# Editing a nanobody against an ArsR family regulator

The target was a bacterial transcriptional regulator of the ArsR family, and the binder was a 122-residue nanobody.

Target sequence: MSKEEKIMTLHPQGKAGVNILKRRYDFIKDFFLKIVQEHGTITFEKLGDMAVDQLTESFDGKVLWYIVTVKLDLEVRGIIERIPKTSPHQLRMKN

Starting nanobody: EVQLQASGGGLVQAGGSLRLSCAASGSILGMLPMAWYRQSPGKERELVAKSFDGSTEYADSVKGRFTISNDAAKNTVDLQMNSLKPEDTAVYYCNALVFYRSGGDLLTEDVWGQGTQVTVSS

Predicted complex (target, then binder):
Amino acid sequence: MSKEEKIMTLHPQGKAGVNILKRRYDFIKDFFLKIVQEHGTITFEKLGDMAVDQLTESFDGKVLWYIVTVKLDLEVRGIIERIPKTSPHQLRMKN
Amino acid sequence: EVQLQASGGGLVQAGGSLRLSCAASGSILGMLPMAWYRQSPGKERELVAKSFDGSTEYADSVKGRFTISNDAAKNTVDLQMNSLKPEDTAVYYCNALVFYRSGGDLLTEDVWGQGTQVTVSS
């Protein structure tokens, strides 16, 4: 384990992501995927609200900033997907 | 609907300082990575500085002279420019990925400010 290890997140359309601490990325990713898996489908807004409610006291960054950043990364990596033609948009695990 | 407003440009003598500021207009939850770009006549727009949650990145030509900072409470990003050189003359543009709520959704948008002129005289 690196004491200062970072990860460059992916961004849609080939744009540059952000270089963030891997421990923060992993923490948010683990939460994100747990919630999506438990619900099967969930709106992005509801997931964000749950994250703020549950993580604000324990996470050492601005929760919604990381939730948005990791969501984009997981979509580009093909781990989660937006369900087509939904409004508000809904997320699920990508097979 | 969301706009970025850049300010703080102007005319300054070489060796001087300026502070640029960029603020989002409209109801937003925040801005993900915030950046300053610049464009000199006859050249392509180039990244000057980028910031995300305490992580910063600078063009080699401005390292040690420019400092990017942000205020999440005010949804602003500033660029402190010290030891200015005539070569820093350009239009400076702020850029951010803005996120906000609309219609029960959490949306993101890549937004650019209109630019502010910085002119450094010798």

The site on the target combined a hydrophobic helical surface around W65 and V68, an acidic patch at E45 and D49, a strand around V18, and a loop bearing P88 and H89. Numbering is sequential along each chain and follows no antibody scheme.

Nothing was measured experimentally; all structures and binding effects were computed. Each round edited the best design so far, called the parent.

## Round 1: L32I

Binder L32, in CDR1, rested against target W65 and V68. On this prediction, L32I would strengthen binding, and it was carried forward. Isoleucine touched the same two residues, so the contacts alone did not explain the gain.

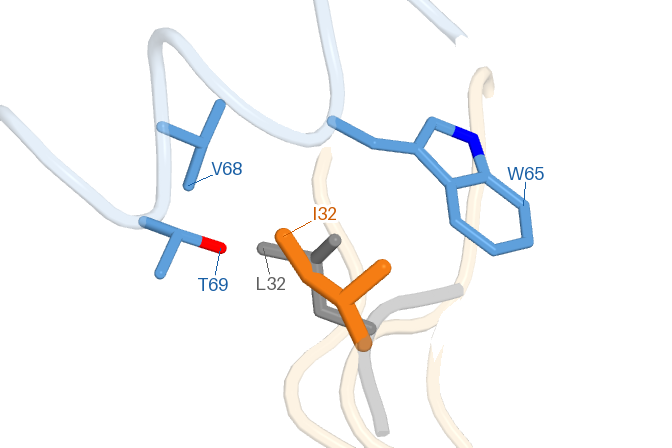
L32I beside target W65, V68 and T69, with the old side chain in gray, the new in orange and target residues in blue. Only one of the repeated predictions is pictured each time, with dashes for its possible hydrogen bonds; the description keeps to bonds found in a majority of the models.

## Round 2: S55Y

Binder S55, in CDR2, only grazed target K6 and N19. The S55Y mutant was expected to bind about as well as the parent, which was retained. Tyrosine made the same marginal contacts, suggesting a peripheral position, although binder I32 gained a contact with target T69.

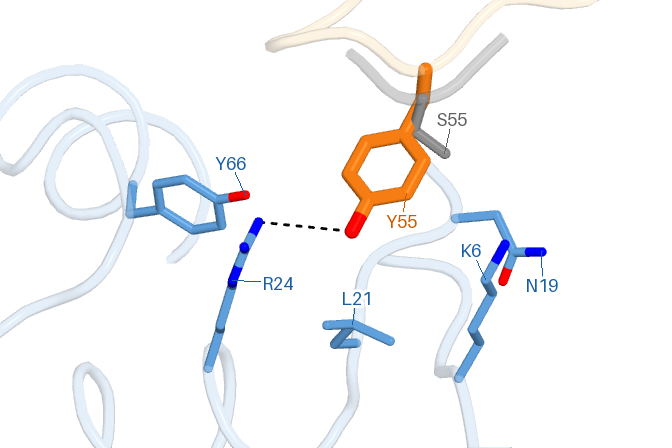
S55Y with target K6, N19, L21, R24 and Y66.

## Round 3: R101N

Binder R101, in CDR3, formed salt bridges with target E45 and D49. With R101N in place, predicted binding was far weaker, and the edit was dropped. The variant could not be placed reliably on the target. Short, neutral asparagine presumably could not replace arginine's reach and charge at this acidic patch.

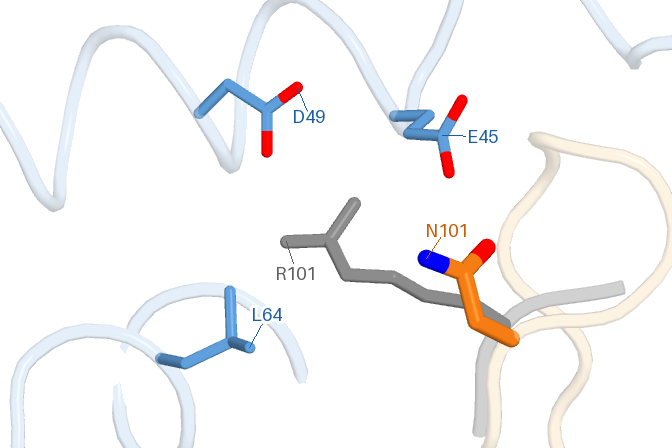
R101N laid onto the parent's pose, with target E45, D49 and L64.

## Round 4: P33Y

Binder P33, in CDR1, contacted target V18. The computed verdict on P33Y was strongly beneficial, and the variant became the parent. Tyrosine kept V18 and also reached target H11, while binder M31 and I32 gained backbone hydrogen bonds to target W65. Binder F52 exchanged target I20, W65 and Y66 for N19. The larger ring probably filled space beside H11, and removing proline may have let the loop settle against W65.

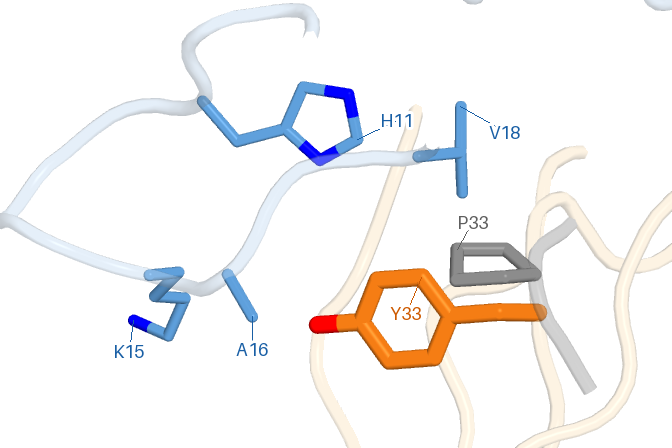
P33Y with target H11, K15, A16 and V18.

## Round 5: Y33L

Binder Y33 now spanned target H11 and V18. As for Y33L, the nanobody was predicted to bind far more loosely, so tyrosine stayed. Leucine touched only V18, both CDR1 backbone bonds to target W65 disappeared, and binder F52 resumed its earlier contacts. This suggested that the previous gain depended on tyrosine itself, beyond the mere removal of proline.

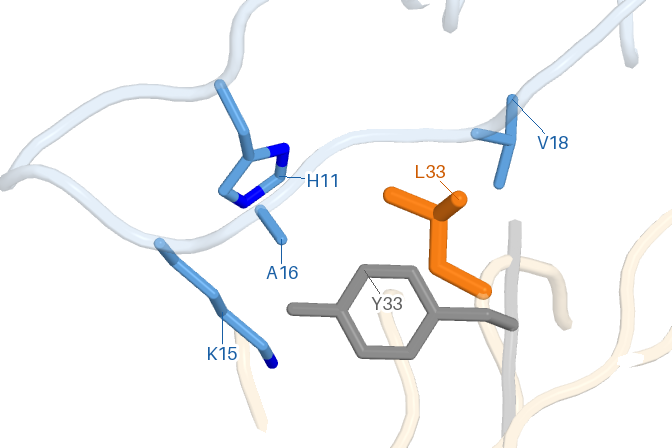
Y33L with target H11, K15, A16 and V18.

## Round 6: G104I

Binder G104, in CDR3, lightly brushed target E45 and P88. By this calculation, G104I would make binding much weaker, and it was not kept. Isoleucine packed against P88 and binder K50 gained a bond to the target A16 backbone, but binder D105 lost a hydrogen bond to target H89, and binder L106 left target V68. The loop may have needed glycine's conformational freedom to position these neighbours.

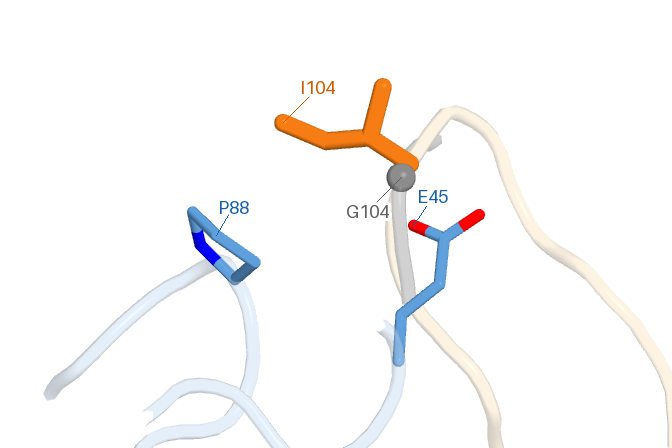
G104I with target E45 and P88.

## Round 7: L106Y

Binder L106, in CDR3, lay against target F44, E45 and V68. The L106Y mutant was expected to bind less avidly than the parent and was set aside. Tyrosine kept F44 and E45, traded V68 for target L64, and hydrogen-bonded to target D49. The added bond apparently did not make up for leucine's fit near V68.

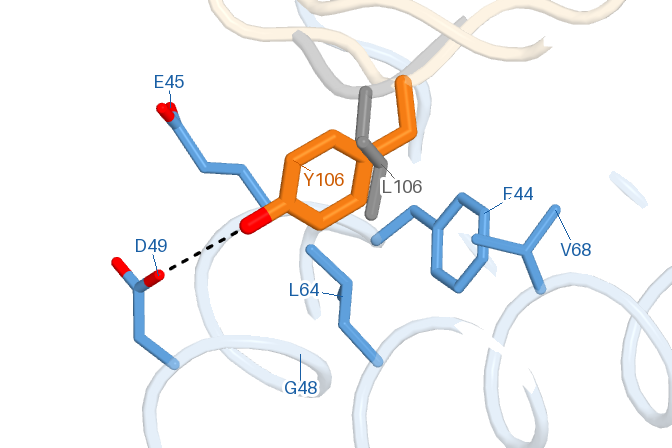
L106Y with target F44, E45, D49, L64 and V68.

## Round 8: I32A

Binder I32 packed against target W65 and V68, and its backbone bonded to W65. With I32A in place, modelled binding was far weaker, so isoleucine remained. Alanine scarcely reached target W65, V68 and T69, and both CDR1 backbone bonds were lost. Binder L97 and L106 also lost contact with target H11 and V68, respectively. Hydrophobic bulk here probably anchored the surrounding interface.

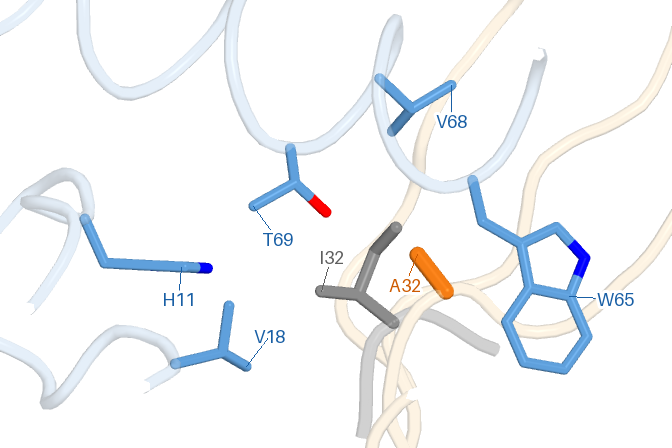
I32A with target H11, V18, W65, V68 and T69.

## Round 9: D110Y

Binder D110, in CDR3, lay against target K15 and formed a salt bridge with it. The prediction for D110Y was strongly detrimental, and the parent stood. Tyrosine still touched K15 but could not pair with its charge, the likely main cost. Binder I32 also lost its backbone bond to target W65, and binder T108 its contact with target L72.

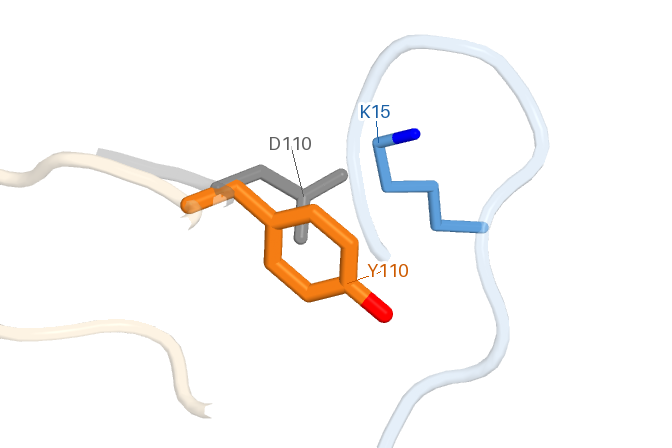
D110Y with target K15.

## Round 10: M31P and F52Y

Binder M31, in CDR1, bonded through its backbone to target W65, while binder F52, in CDR2, contacted target V18 and N19. Regarding M31P with F52Y, the prediction was tighter binding, and both were carried forward.

Proline preserved the W65 bond, and tyrosine kept the packing while adding a hydrogen bond to the N19 backbone. Binder K50 gained a bond to the target A16 backbone, whereas binder R101 and D110 lost packing against target E45 and K15 but kept their salt bridges. The new hydroxyl or a stiffer CDR1 could have helped; this round did not separate them.

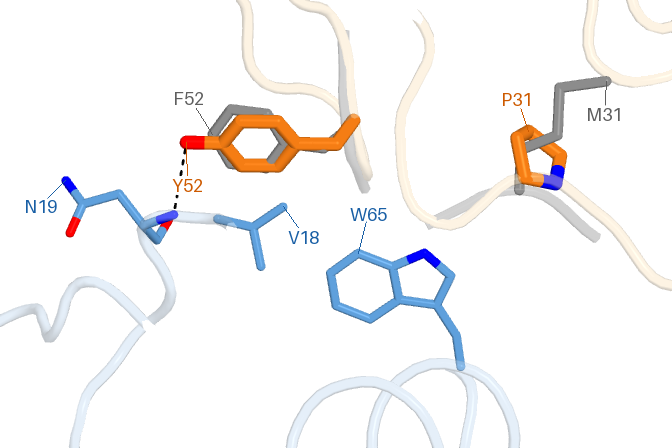
M31P and F52Y with target V18, N19 and W65.

## Round 11: I32L and Y52F

Binder I32 contacted target W65 and V68, and binder Y52 contacted target V18 and N19. On this prediction, I32L with Y52F would weaken binding, and neither was adopted. Leucine preserved the contacts at position 32, while phenylalanine, lacking the hydroxyl, lost the bond to the N19 backbone. That loss may have contributed, but round 1 had also favored isoleucine over leucine, so the cost could not be assigned to one edit.

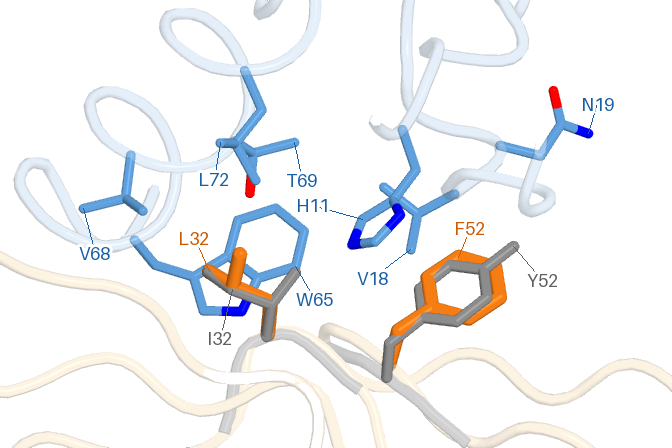
I32L and Y52F with target V18, N19, W65 and V68.

## Round 12: L106F

In this parent, binder L106 touched target F44, E45, L64 and V68. The L106F mutant was expected to bind less avidly, and leucine was retained. Phenylalanine kept all but V68, and binder D105 lost a hydrogen bond to target H89. Both aromatic replacements had now given up V68, suggesting that a branched aliphatic chain suited this surface better than a flat ring.

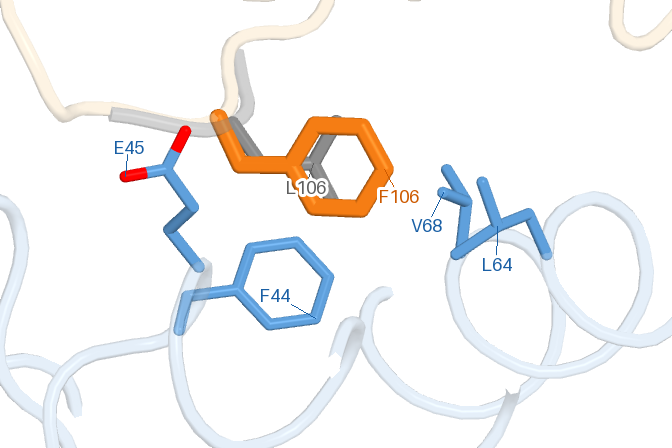
L106F with target F44, E45, L64 and V68.

## Round 13: K50P

Binder K50, in CDR2, hydrogen-bonded to the backbone of target A16 and G17. With K50P in place, computed binding was weaker than for the parent, and the edit was discarded. Proline made no consistent contact with the target. The likely cause was the loss of lysine's long hydrogen-bond donor, though proline might also have strained the local backbone.

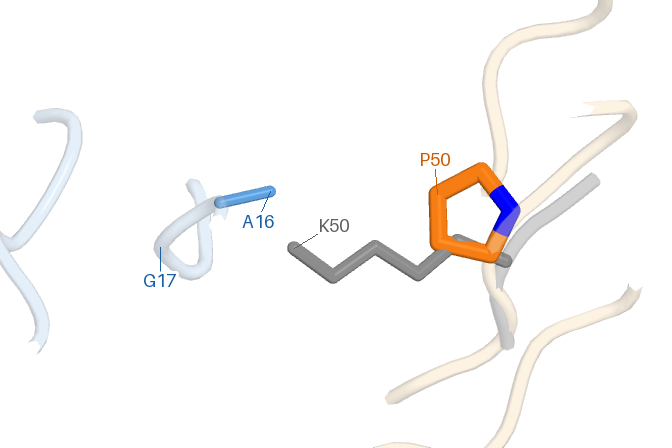
K50P with target A16 and G17.

## Round 14: D53Y and G104Y

Binder D53, in CDR2, touched target W65 and hydrogen-bonded to target Y66; binder G104 skimmed target E45 and P88. The computed verdict on D53Y with G104Y was detrimental, and neither was kept.

Y53 packed against target K62, W65 and Y66 without the hydrogen bond, and Y104 remained at the margin. Binder Y33 gained a hydrogen bond to target H11, but binder L106 lost target L64 and V68. Either the missing Y66 bond or a disturbed CDR3 could have been responsible.

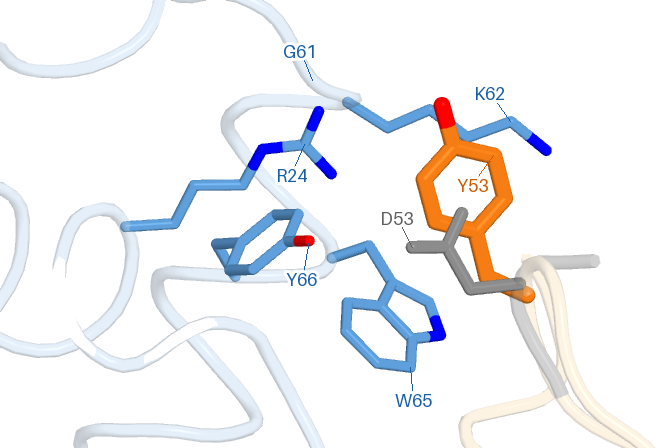
D53Y with target R24, K62, W65 and Y66.

## Round 15: L97F

Binder L97, in CDR3, rested on target H11. As for L97F, the nanobody was predicted to bind much like the parent, which stayed unchanged. Phenylalanine kept H11 and added target L72. The position seemed to have room for a ring, but the extra contact brought no evident benefit.

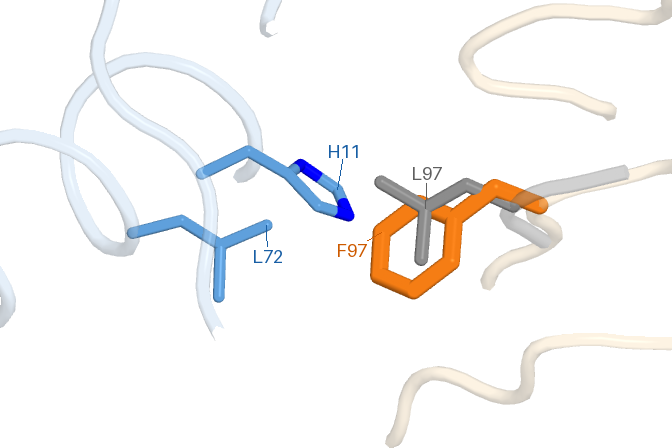
L97F with target H11 and L72.

## Round 16: I32L and D53Y

Binder I32 lay against target W65 and V68, while binder D53 touched W65 and bonded to target Y66. By this calculation, I32L with D53Y would make binding weaker, so the parent was retained. Leucine preserved isoleucine's contacts. Tyrosine spread over target G61, K62, W65 and Y66, replacing the Y66 hydrogen bond with one to the K62 backbone. D53Y was never tested alone, and leucine at position 32 could have accounted for some or all of the decline.

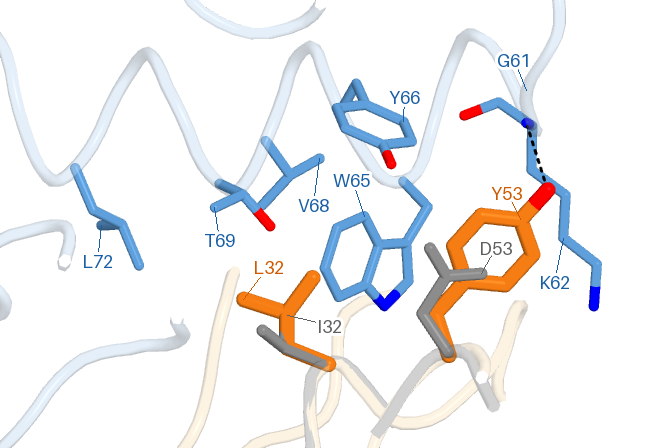
I32L and D53Y with target G61, K62, W65, Y66 and V68.

## The design with M31P, L32I, P33Y and F52Y

The best design overall arose in round 10. It was predicted to bind far more strongly than the starting nanobody, and its interface was modelled with confidence.

Final nanobody: EVQLQASGGGLVQAGGSLRLSCAASGSILGPIYMAWYRQSPGKERELVAKSYDGSTEYADSVKGRFTISNDAAKNTVDLQMNSLKPEDTAVYYCNALVFYRSGGDLLTEDVWGQGTQVTVSS

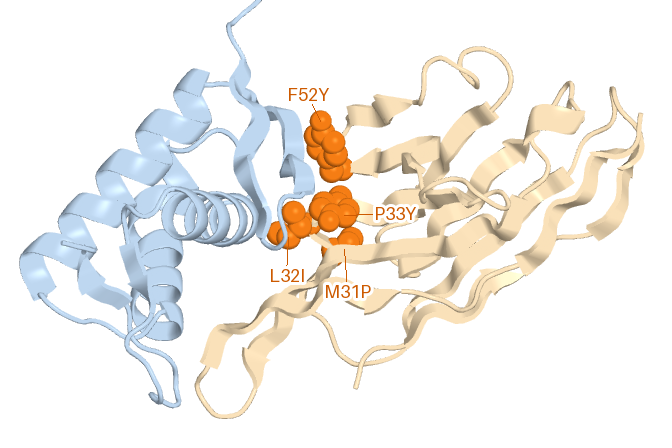
The final complex, with the target in pale blue, the binder in pale orange and side chains that differ from the start as orange spheres.

## What the target wants from a binder

The predictions favored a closely fitted hydrophobic centre on target W65 and V68, supplied by binder I32 and L106 alongside the unedited F99. Isoleucine did better than leucine or alanine at 32, and leucine better than either aromatic at 106. Tyrosine was favored at binder position 33, where it spanned target H11 and V18 and accompanied the CDR1 backbone bonds to W65.

Around this centre, the predictions favored complementary charges: binder R101 against target E45 and D49, and binder D110 against target K15. The target's strand backbone accepted hydrogen bonds from binder K50 and Y52, although Y52 gave its predicted gain together with P31. Binder D53 and D105 supplied further bonds to target Y66 and H89.

The predictions argued against removing either charged anchor, shrinking binder positions 32 or 33, placing proline at 50, or putting isoleucine in place of G104. Aromatic rings at 55 and 97 made little difference, and added contacts were no guarantee of stronger predicted binding.